Biochemist: A phenylalanine on one strand of the target lies amid the site this nanobody covers. The target is the FAD-binding domain of the probable dihydroorotate dehydrogenase B electron transfer subunit from Methanocaldococcus jannaschii.

Target sequence: EKPVICRIKEIIEESPTVKTFVVDKDFDFKPGQFAMLWLPGVDEKPFGFSSKNSFSVARVGEFTKKMHELKEGDIIGVRGPYGTYFEP

Starting nanobody: QVQLVETGGGSVQAGDSLTLSCAASERIDSLLAMGWYRQVPGKEREPVAALLMFDGSTNYADSVEGRFTISRDNAKNTMYLRMSSLKPEDTAVYYCAAAKLDSSRRVPYYWGQGTQVTVSS

Folding the sequences together gives this model.
Amino acid sequence: EKPVICRIKEIIEESPTVKTFVVDKDFDFKPGQFAMLWLPGVDEKPFGFSSKNSFSVARVGEFTKKMHELKEGDIIGVRGPYGTYFEP
Amino acid sequence: QVQLVETGGGSVQAGDSLTLSCAASERIDSLLAMGWYRQVPGKEREPVAALLMFDGSTNYADSVEGRFTISRDNAKNTMYLRMSSLKPEDTAVYYCAAAKLDSSRRVPYYWGQGTQVTVSS
């Protein structure tokens, strides 16, 4: 299960502590599903989809602080969608 | 191999509240996600509420938003579903589920056996 390599197209500051990251790839997700977001050389963590190509990230710890340091053009990996809705 | 056990189901009147509990056999703060699903006989199991363990974010089905609240108590390894303003349409078997990241980086899901909720008009 290799991550899909994505480039950040846009970063939207929703609040002082929440940013939405828009990527250059679309994902077919259903409500309640999540993806594993990968920061190369760092870690991967789960986040819900805010749209087919975006994720909203609250700054709550070390991983999300590093996510908030990203800029347009930076690379992340995306694995998923995951969730019980896709159970075989 | 996560074991999940639901409790708290029962029969109530429309407008009443119930709280369901889901006890897990391992620490829930090490899981990726947990959620509640429900099934009416003859229909497919449908999602009700989901909780991402990492950041605490929640999602609800439109039919229950504003009435149901998912929550957790890490110390008790227990997830909850507080159901308010219950309607006859909420009658179903409720299942809890959990997603775990395994050592092969796969995301298997685990299910409880279900608890019946019946809401009379």

Structural biologist: That is target F34, with numbering sequential along each chain rather than by an antibody scheme. Every structure and outcome here is predicted, not measured.

Biochemist: The first trial is A33E in the binder's CDR1, where alanine rests on target F34. Does predicted binding drop?

Structural biologist: No, it climbs, and this becomes the working design. The glutamate lies against target G83 and T84, hydrogen bonding to both the backbone and side chain of T84. It probably anchors the binder to a loop that alanine cannot reach.

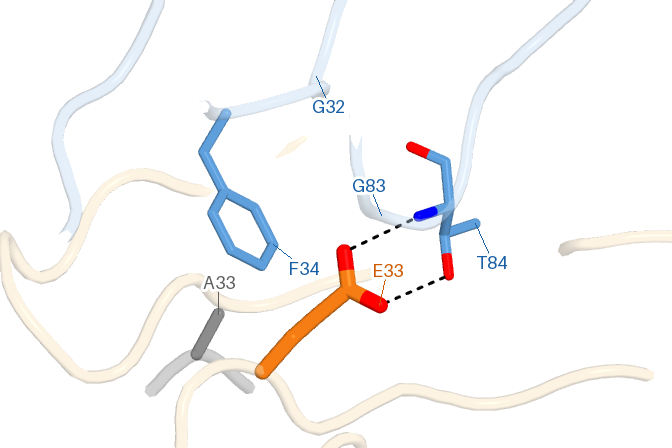
A33E near target F34, G83 and T84, with the old side chain gray, the new one orange and target residues blue. Dashes in these pictures mark polar contacts in a single prediction; a bond that most other predictions lack is treated as absent in the text.

Biochemist: Next is L32Y+F54Y+N59H. Binder L32 touches target F34, M36 and P46; in CDR2, F54 touches F34, P46 and F47, and N59 touches F86. Does the binder stick better?

Structural biologist: No, predicted binding is far worse. Y54 and H59 still meet the target, but Y32 has no stable contact, and binder R105 loses its salt bridge to target E44. Losing the leucine's fit may matter, though the changes cannot be separated.

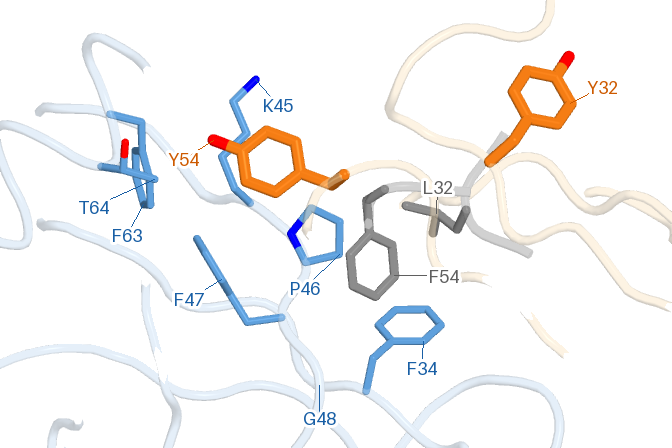
F54Y and L32Y near target F34, K45, P46 and F47.

Biochemist: Take E33A+V107I+Y109Q. E33 holds target T84; in CDR3, V107 meets target Y82, and Y109 bonds to the backbone of G83 and T84. Is affinity better than the working design's?

Structural biologist: No, it is predicted to be much poorer. No reliable bound arrangement emerges, so there are no contacts to read. Removing two partners of the T84 loop together is a plausible cause.

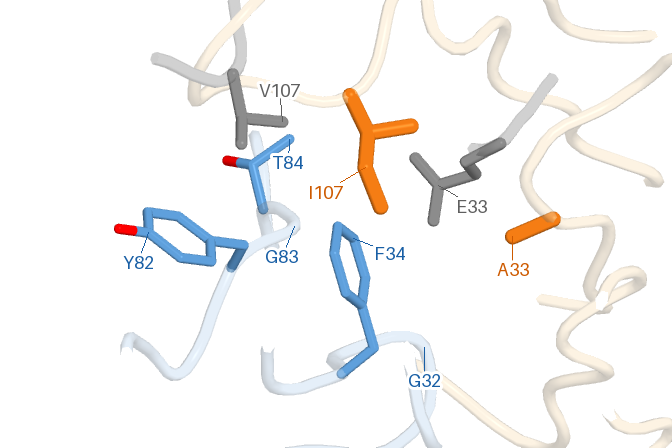
E33A and V107I near target F34, Y82, G83 and T84.

Biochemist: L32F alone replaces the leucine lying on target F34, M36 and P46. Verdict?

Structural biologist: Strongly detrimental in the prediction, again with no trustworthy placement. Both designs with an aromatic ring here fare badly, suggesting that this hydrophobic spot suits a smaller, branched side chain.

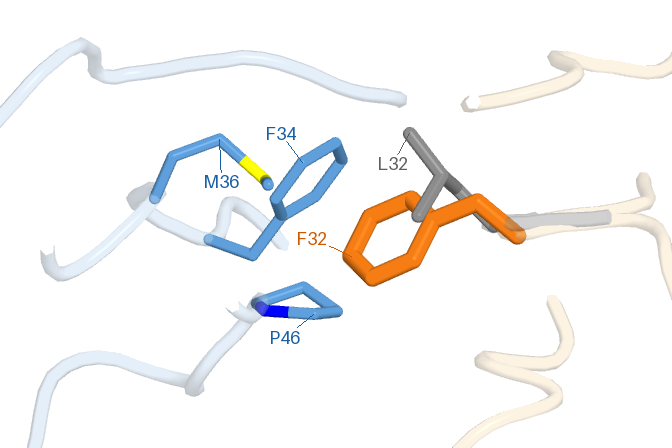
L32F near target F34, M36 and P46.

Biochemist: How does F54V compare with the working design? The binder's ring covers target F34, P46 and F47.

Structural biologist: It falls far short in predicted affinity. Valine reaches only P46. Binder L52 picks up P46 and F47, but apparently cannot replace the broad surface of the ring.

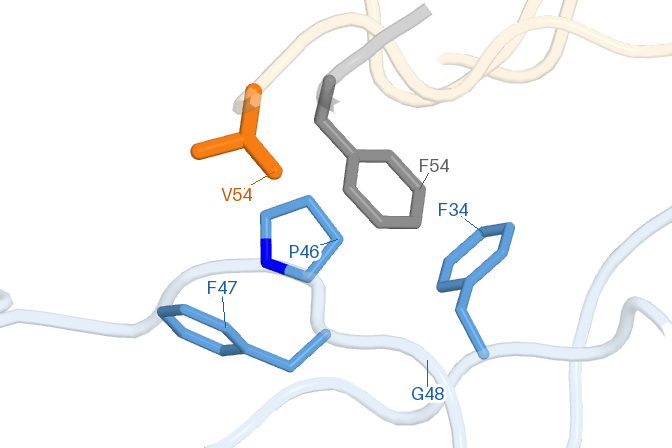
F54V near target F34, P46 and F47.

Biochemist: Judge V107I on its own, where valine touches target Y82. Does binding drop?

Structural biologist: No, it is predicted to rise, and the change joins the working design. Isoleucine keeps Y82 and also reaches target M36. Its extra carbon probably fills a small hydrophobic gap.

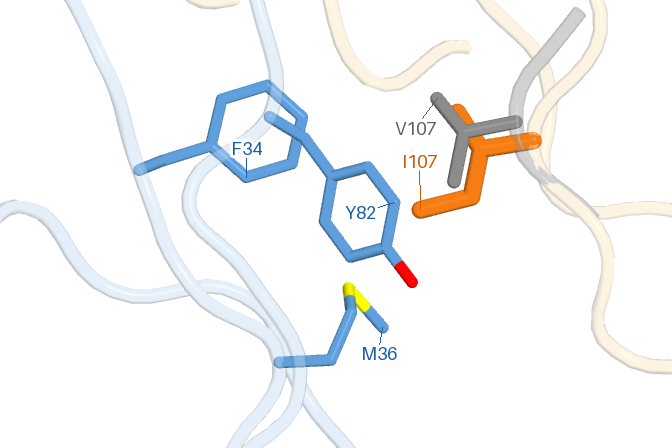
V107I near target M36 and Y82.

Biochemist: N59L replaces the asparagine against target F86. Does that help the binder stick?

Structural biologist: No, modelled binding is worse. Leucine keeps F86 and adds target G32, while binder L52 slips off F34. The added contact may disturb neighbouring packing, but the contacts do not settle it.

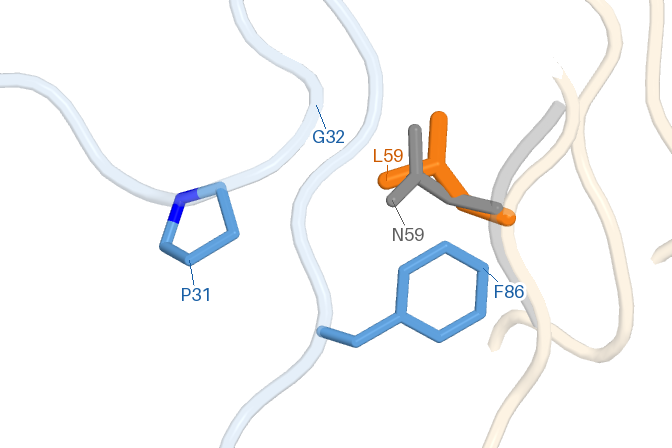
N59L near target G32 and F86.

Biochemist: Now E33A alone, replacing the glutamate that lies on target G83 and bonds to T84. Is affinity better?

Structural biologist: No, the computed affinity is much poorer. Alanine touches only F34, and framework residue Y37 also loses its hydrogen bond to T84. The glutamate seems to organise a small polar network around that threonine.

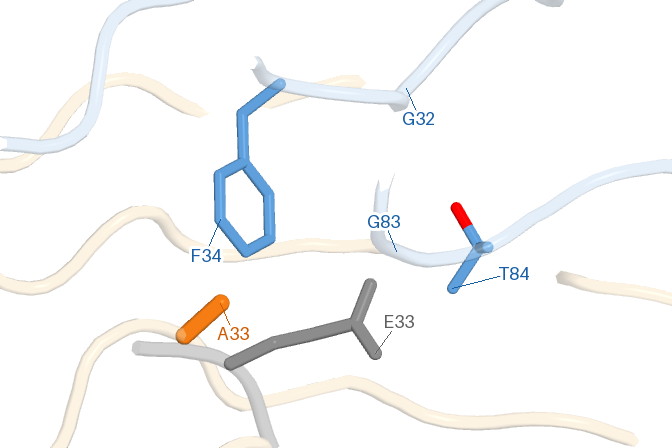
E33A near target F34, G83 and T84.

Biochemist: M53I+D55T+S57T changes CDR2 residues that have no steady contact with the target. Verdict?

Structural biologist: Beneficial, by prediction, and all three are carried forward. T55 now rests on target F47, and binder L52 gains P46 and F47, while I53 and T57 stay off the target. Threonine may suit an aromatic neighbour better than charged aspartate does, though this trial cannot assign the credit.

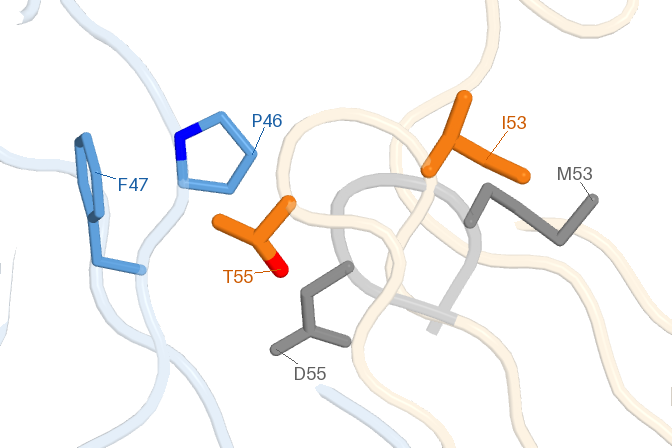
D55T and M53I near target P46 and F47.

Biochemist: Binder R106 also lacks a lasting contact. How does R106K compare?

Structural biologist: It closely matches the working design in predicted affinity, and is not kept. Lysine makes no stable contact either, so the interface probably notices little.

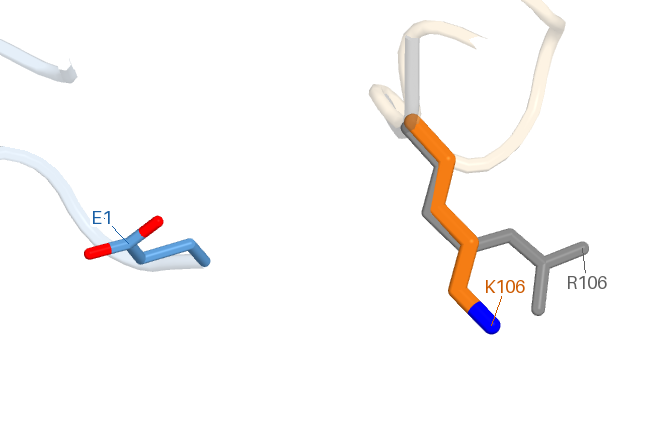
R106K with target E1.

Biochemist: Consider L52K+N59T+Y109R. L52 lies on target F34, P46 and F47, N59 on F86, and Y109 on G83 with a backbone bond to T84. Does binding drop?

Structural biologist: Yes, steeply in the prediction. K52 bonds to the backbone of target G32 and keeps F34, but leaves P46 and F47. T59 keeps F86, and R109 bonds to T84. A charge in the hydrophobic patch is a likely cost, although it is not tested alone.

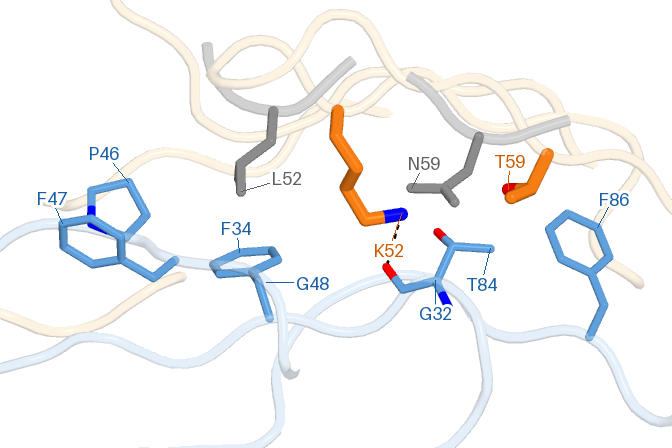
L52K and N59T near target G32, F34, P46, F47 and F86.

Biochemist: E33M replaces the glutamate, which now touches target F34 as well as bonding to T84. Does it stick better?

Structural biologist: No, binding is expected to be far worse. Methionine touches F34, G83 and T84 but forms no hydrogen bonds to them. Reach alone seems insufficient here.

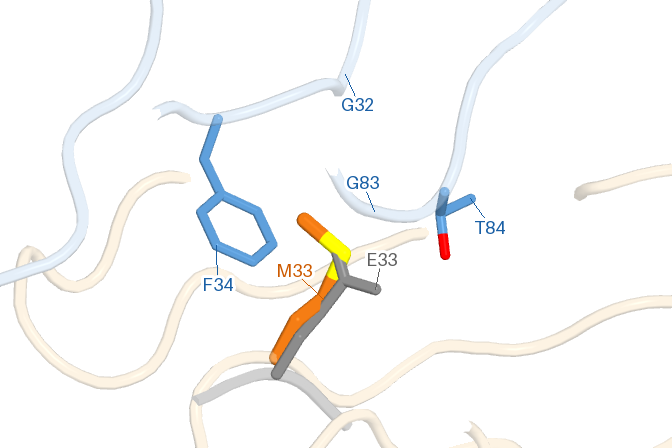
E33M near target F34, G83 and T84.

Biochemist: I107Y replaces the isoleucine on target M36 and Y82. Is affinity better?

Structural biologist: No, predicted affinity is far poorer. Tyrosine keeps both contacts and even hydrogen bonds to target R79, but binder E33 loses F34 and Y109 loses G83. The bulky ring may push its neighbours out of place.

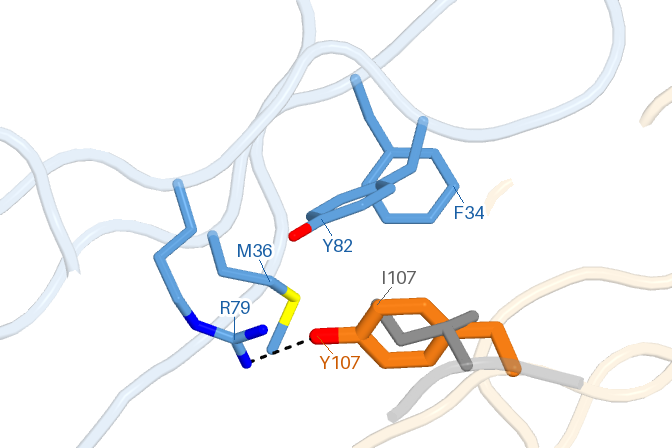
I107Y near target M36, R79 and Y82.

Biochemist: Next is T55K+N59L+R105N. T55 touches target F47 and N59 touches F86. R105 forms a salt bridge with E44 and a backbone hydrogen bond with R79, whose like charge is close by. Verdict?

Structural biologist: Heavily detrimental, as modelled. K55 leaves F47, L59 touches G32 and F86, and N105 keeps the R79 bond but trades the salt bridge for a hydrogen bond. N59L is unfavourable alone, and the other losses plausibly add to it.

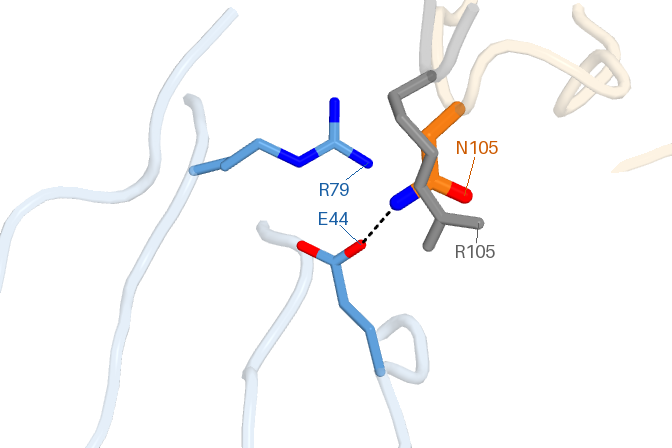
R105N near target E44 and R79.

Biochemist: How does E33N compare, with asparagine replacing the glutamate on target F34 and T84?

Structural biologist: It falls far below the working design in the prediction. Asparagine touches only F34. Though polar, it is uncharged and probably too short to reach T84. Together with alanine and methionine, this suggests the position needs both length and hydrogen bond acceptors.

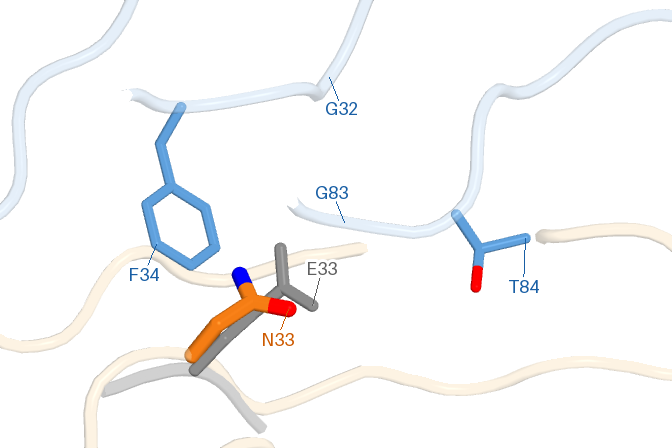
E33N near target F34, G83 and T84.

Biochemist: Judge T55D, which restores aspartate where threonine touches target F47. Does binding drop?

Structural biologist: Yes, it is predicted to drop. Aspartate makes no steady contact, and binder L52 loses P46. This isolates T55 as a contributor to the earlier CDR2 gain, probably through its packing on F47.

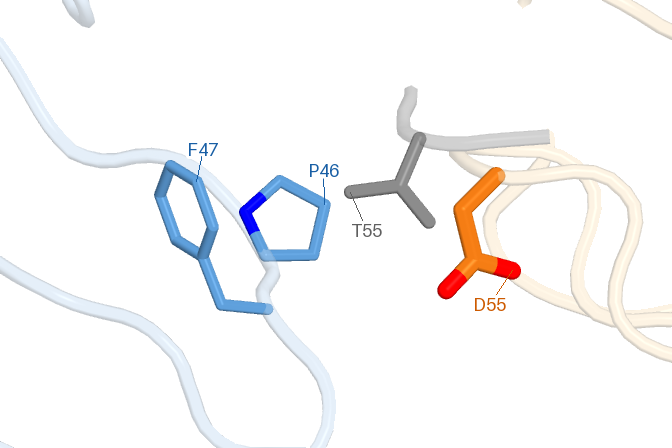
T55D near target P46 and F47.

Biochemist: Y109H replaces the tyrosine that lies on target G83 and bonds to the T84 backbone. Does the binder stick better?

Structural biologist: No, predicted binding stays roughly where it is, and tyrosine is retained. Histidine only grazes G83, so the tyrosine's hydrogen bond appears dispensable, at least with another ring in its place.

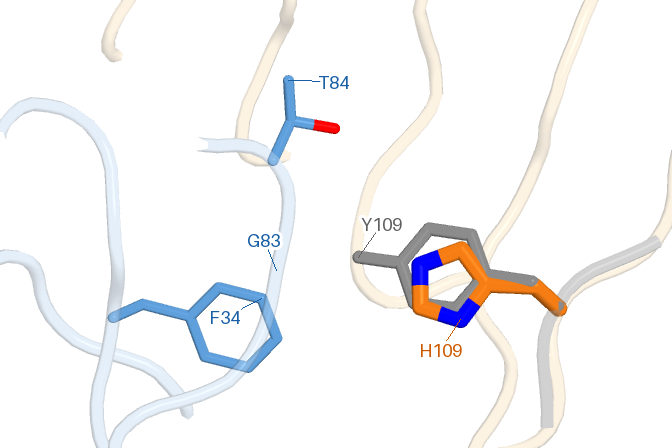
Y109H near target G83 and T84.

Biochemist: R105Y replaces the arginine paired with target E44 and close to R79. Is affinity better?

Structural biologist: No, it is predicted to be poorer. The backbone bond to R79 survives, but the contacts with E44 are gone. The salt bridge seems to outweigh any repulsion from R79.

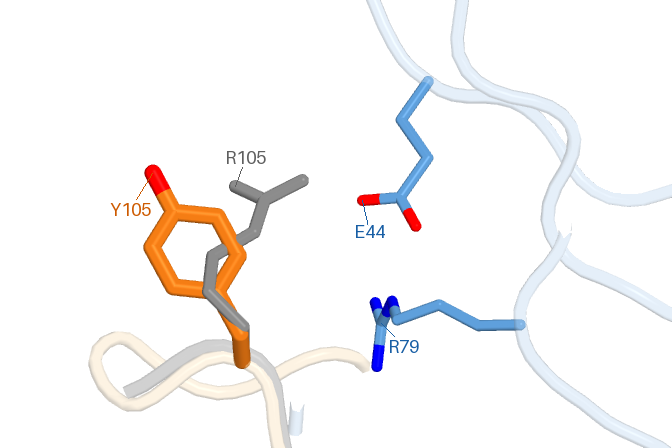
R105Y near target E44 and R79.

Biochemist: Which design is best overall?

Structural biologist: The one carrying A33E+M53I+D55T+S57T+V107I. It is predicted to bind far better than the starting nanobody, with a confidently modelled interface.

Final sequence: QVQLVETGGGSVQAGDSLTLSCAASERIDSLLEMGWYRQVPGKEREPVAALLIFTGTTNYADSVEGRFTISRDNAKNTMYLRMSSLKPEDTAVYYCAAAKLDSSRRIPYYWGQGTQVTVSS

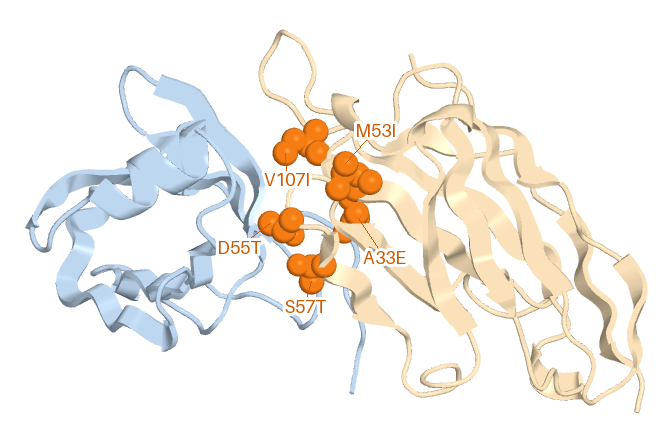
The final complex, with the target pale blue, the binder pale orange and side chains that differ from the start as orange spheres.

Biochemist: What does this target want from a binder?

Structural biologist: The predictions favour close hydrophobic packing supported by polar anchors. Binder L32, L52 and F54 cover the patch formed by target F34, M36, P46 and F47, with a branched aliphatic side chain preferred at 32 and a ring at 54. Isoleucine at 107 spans target M36 and Y82, and threonine at 55 meets F47. The anchors are glutamate at 33, bonding to target T84 alongside binder Y37, and arginine at 105, pairing with target E44.

They disfavour aromatic bulk at 32 or 107, valine at 54, aspartate at 55, leucine at 59, and losing either anchor. Lysine at 52 is suspect, though seen only in combination. Positions 106 and 109 tolerate lysine and histidine respectively, with no predicted gain.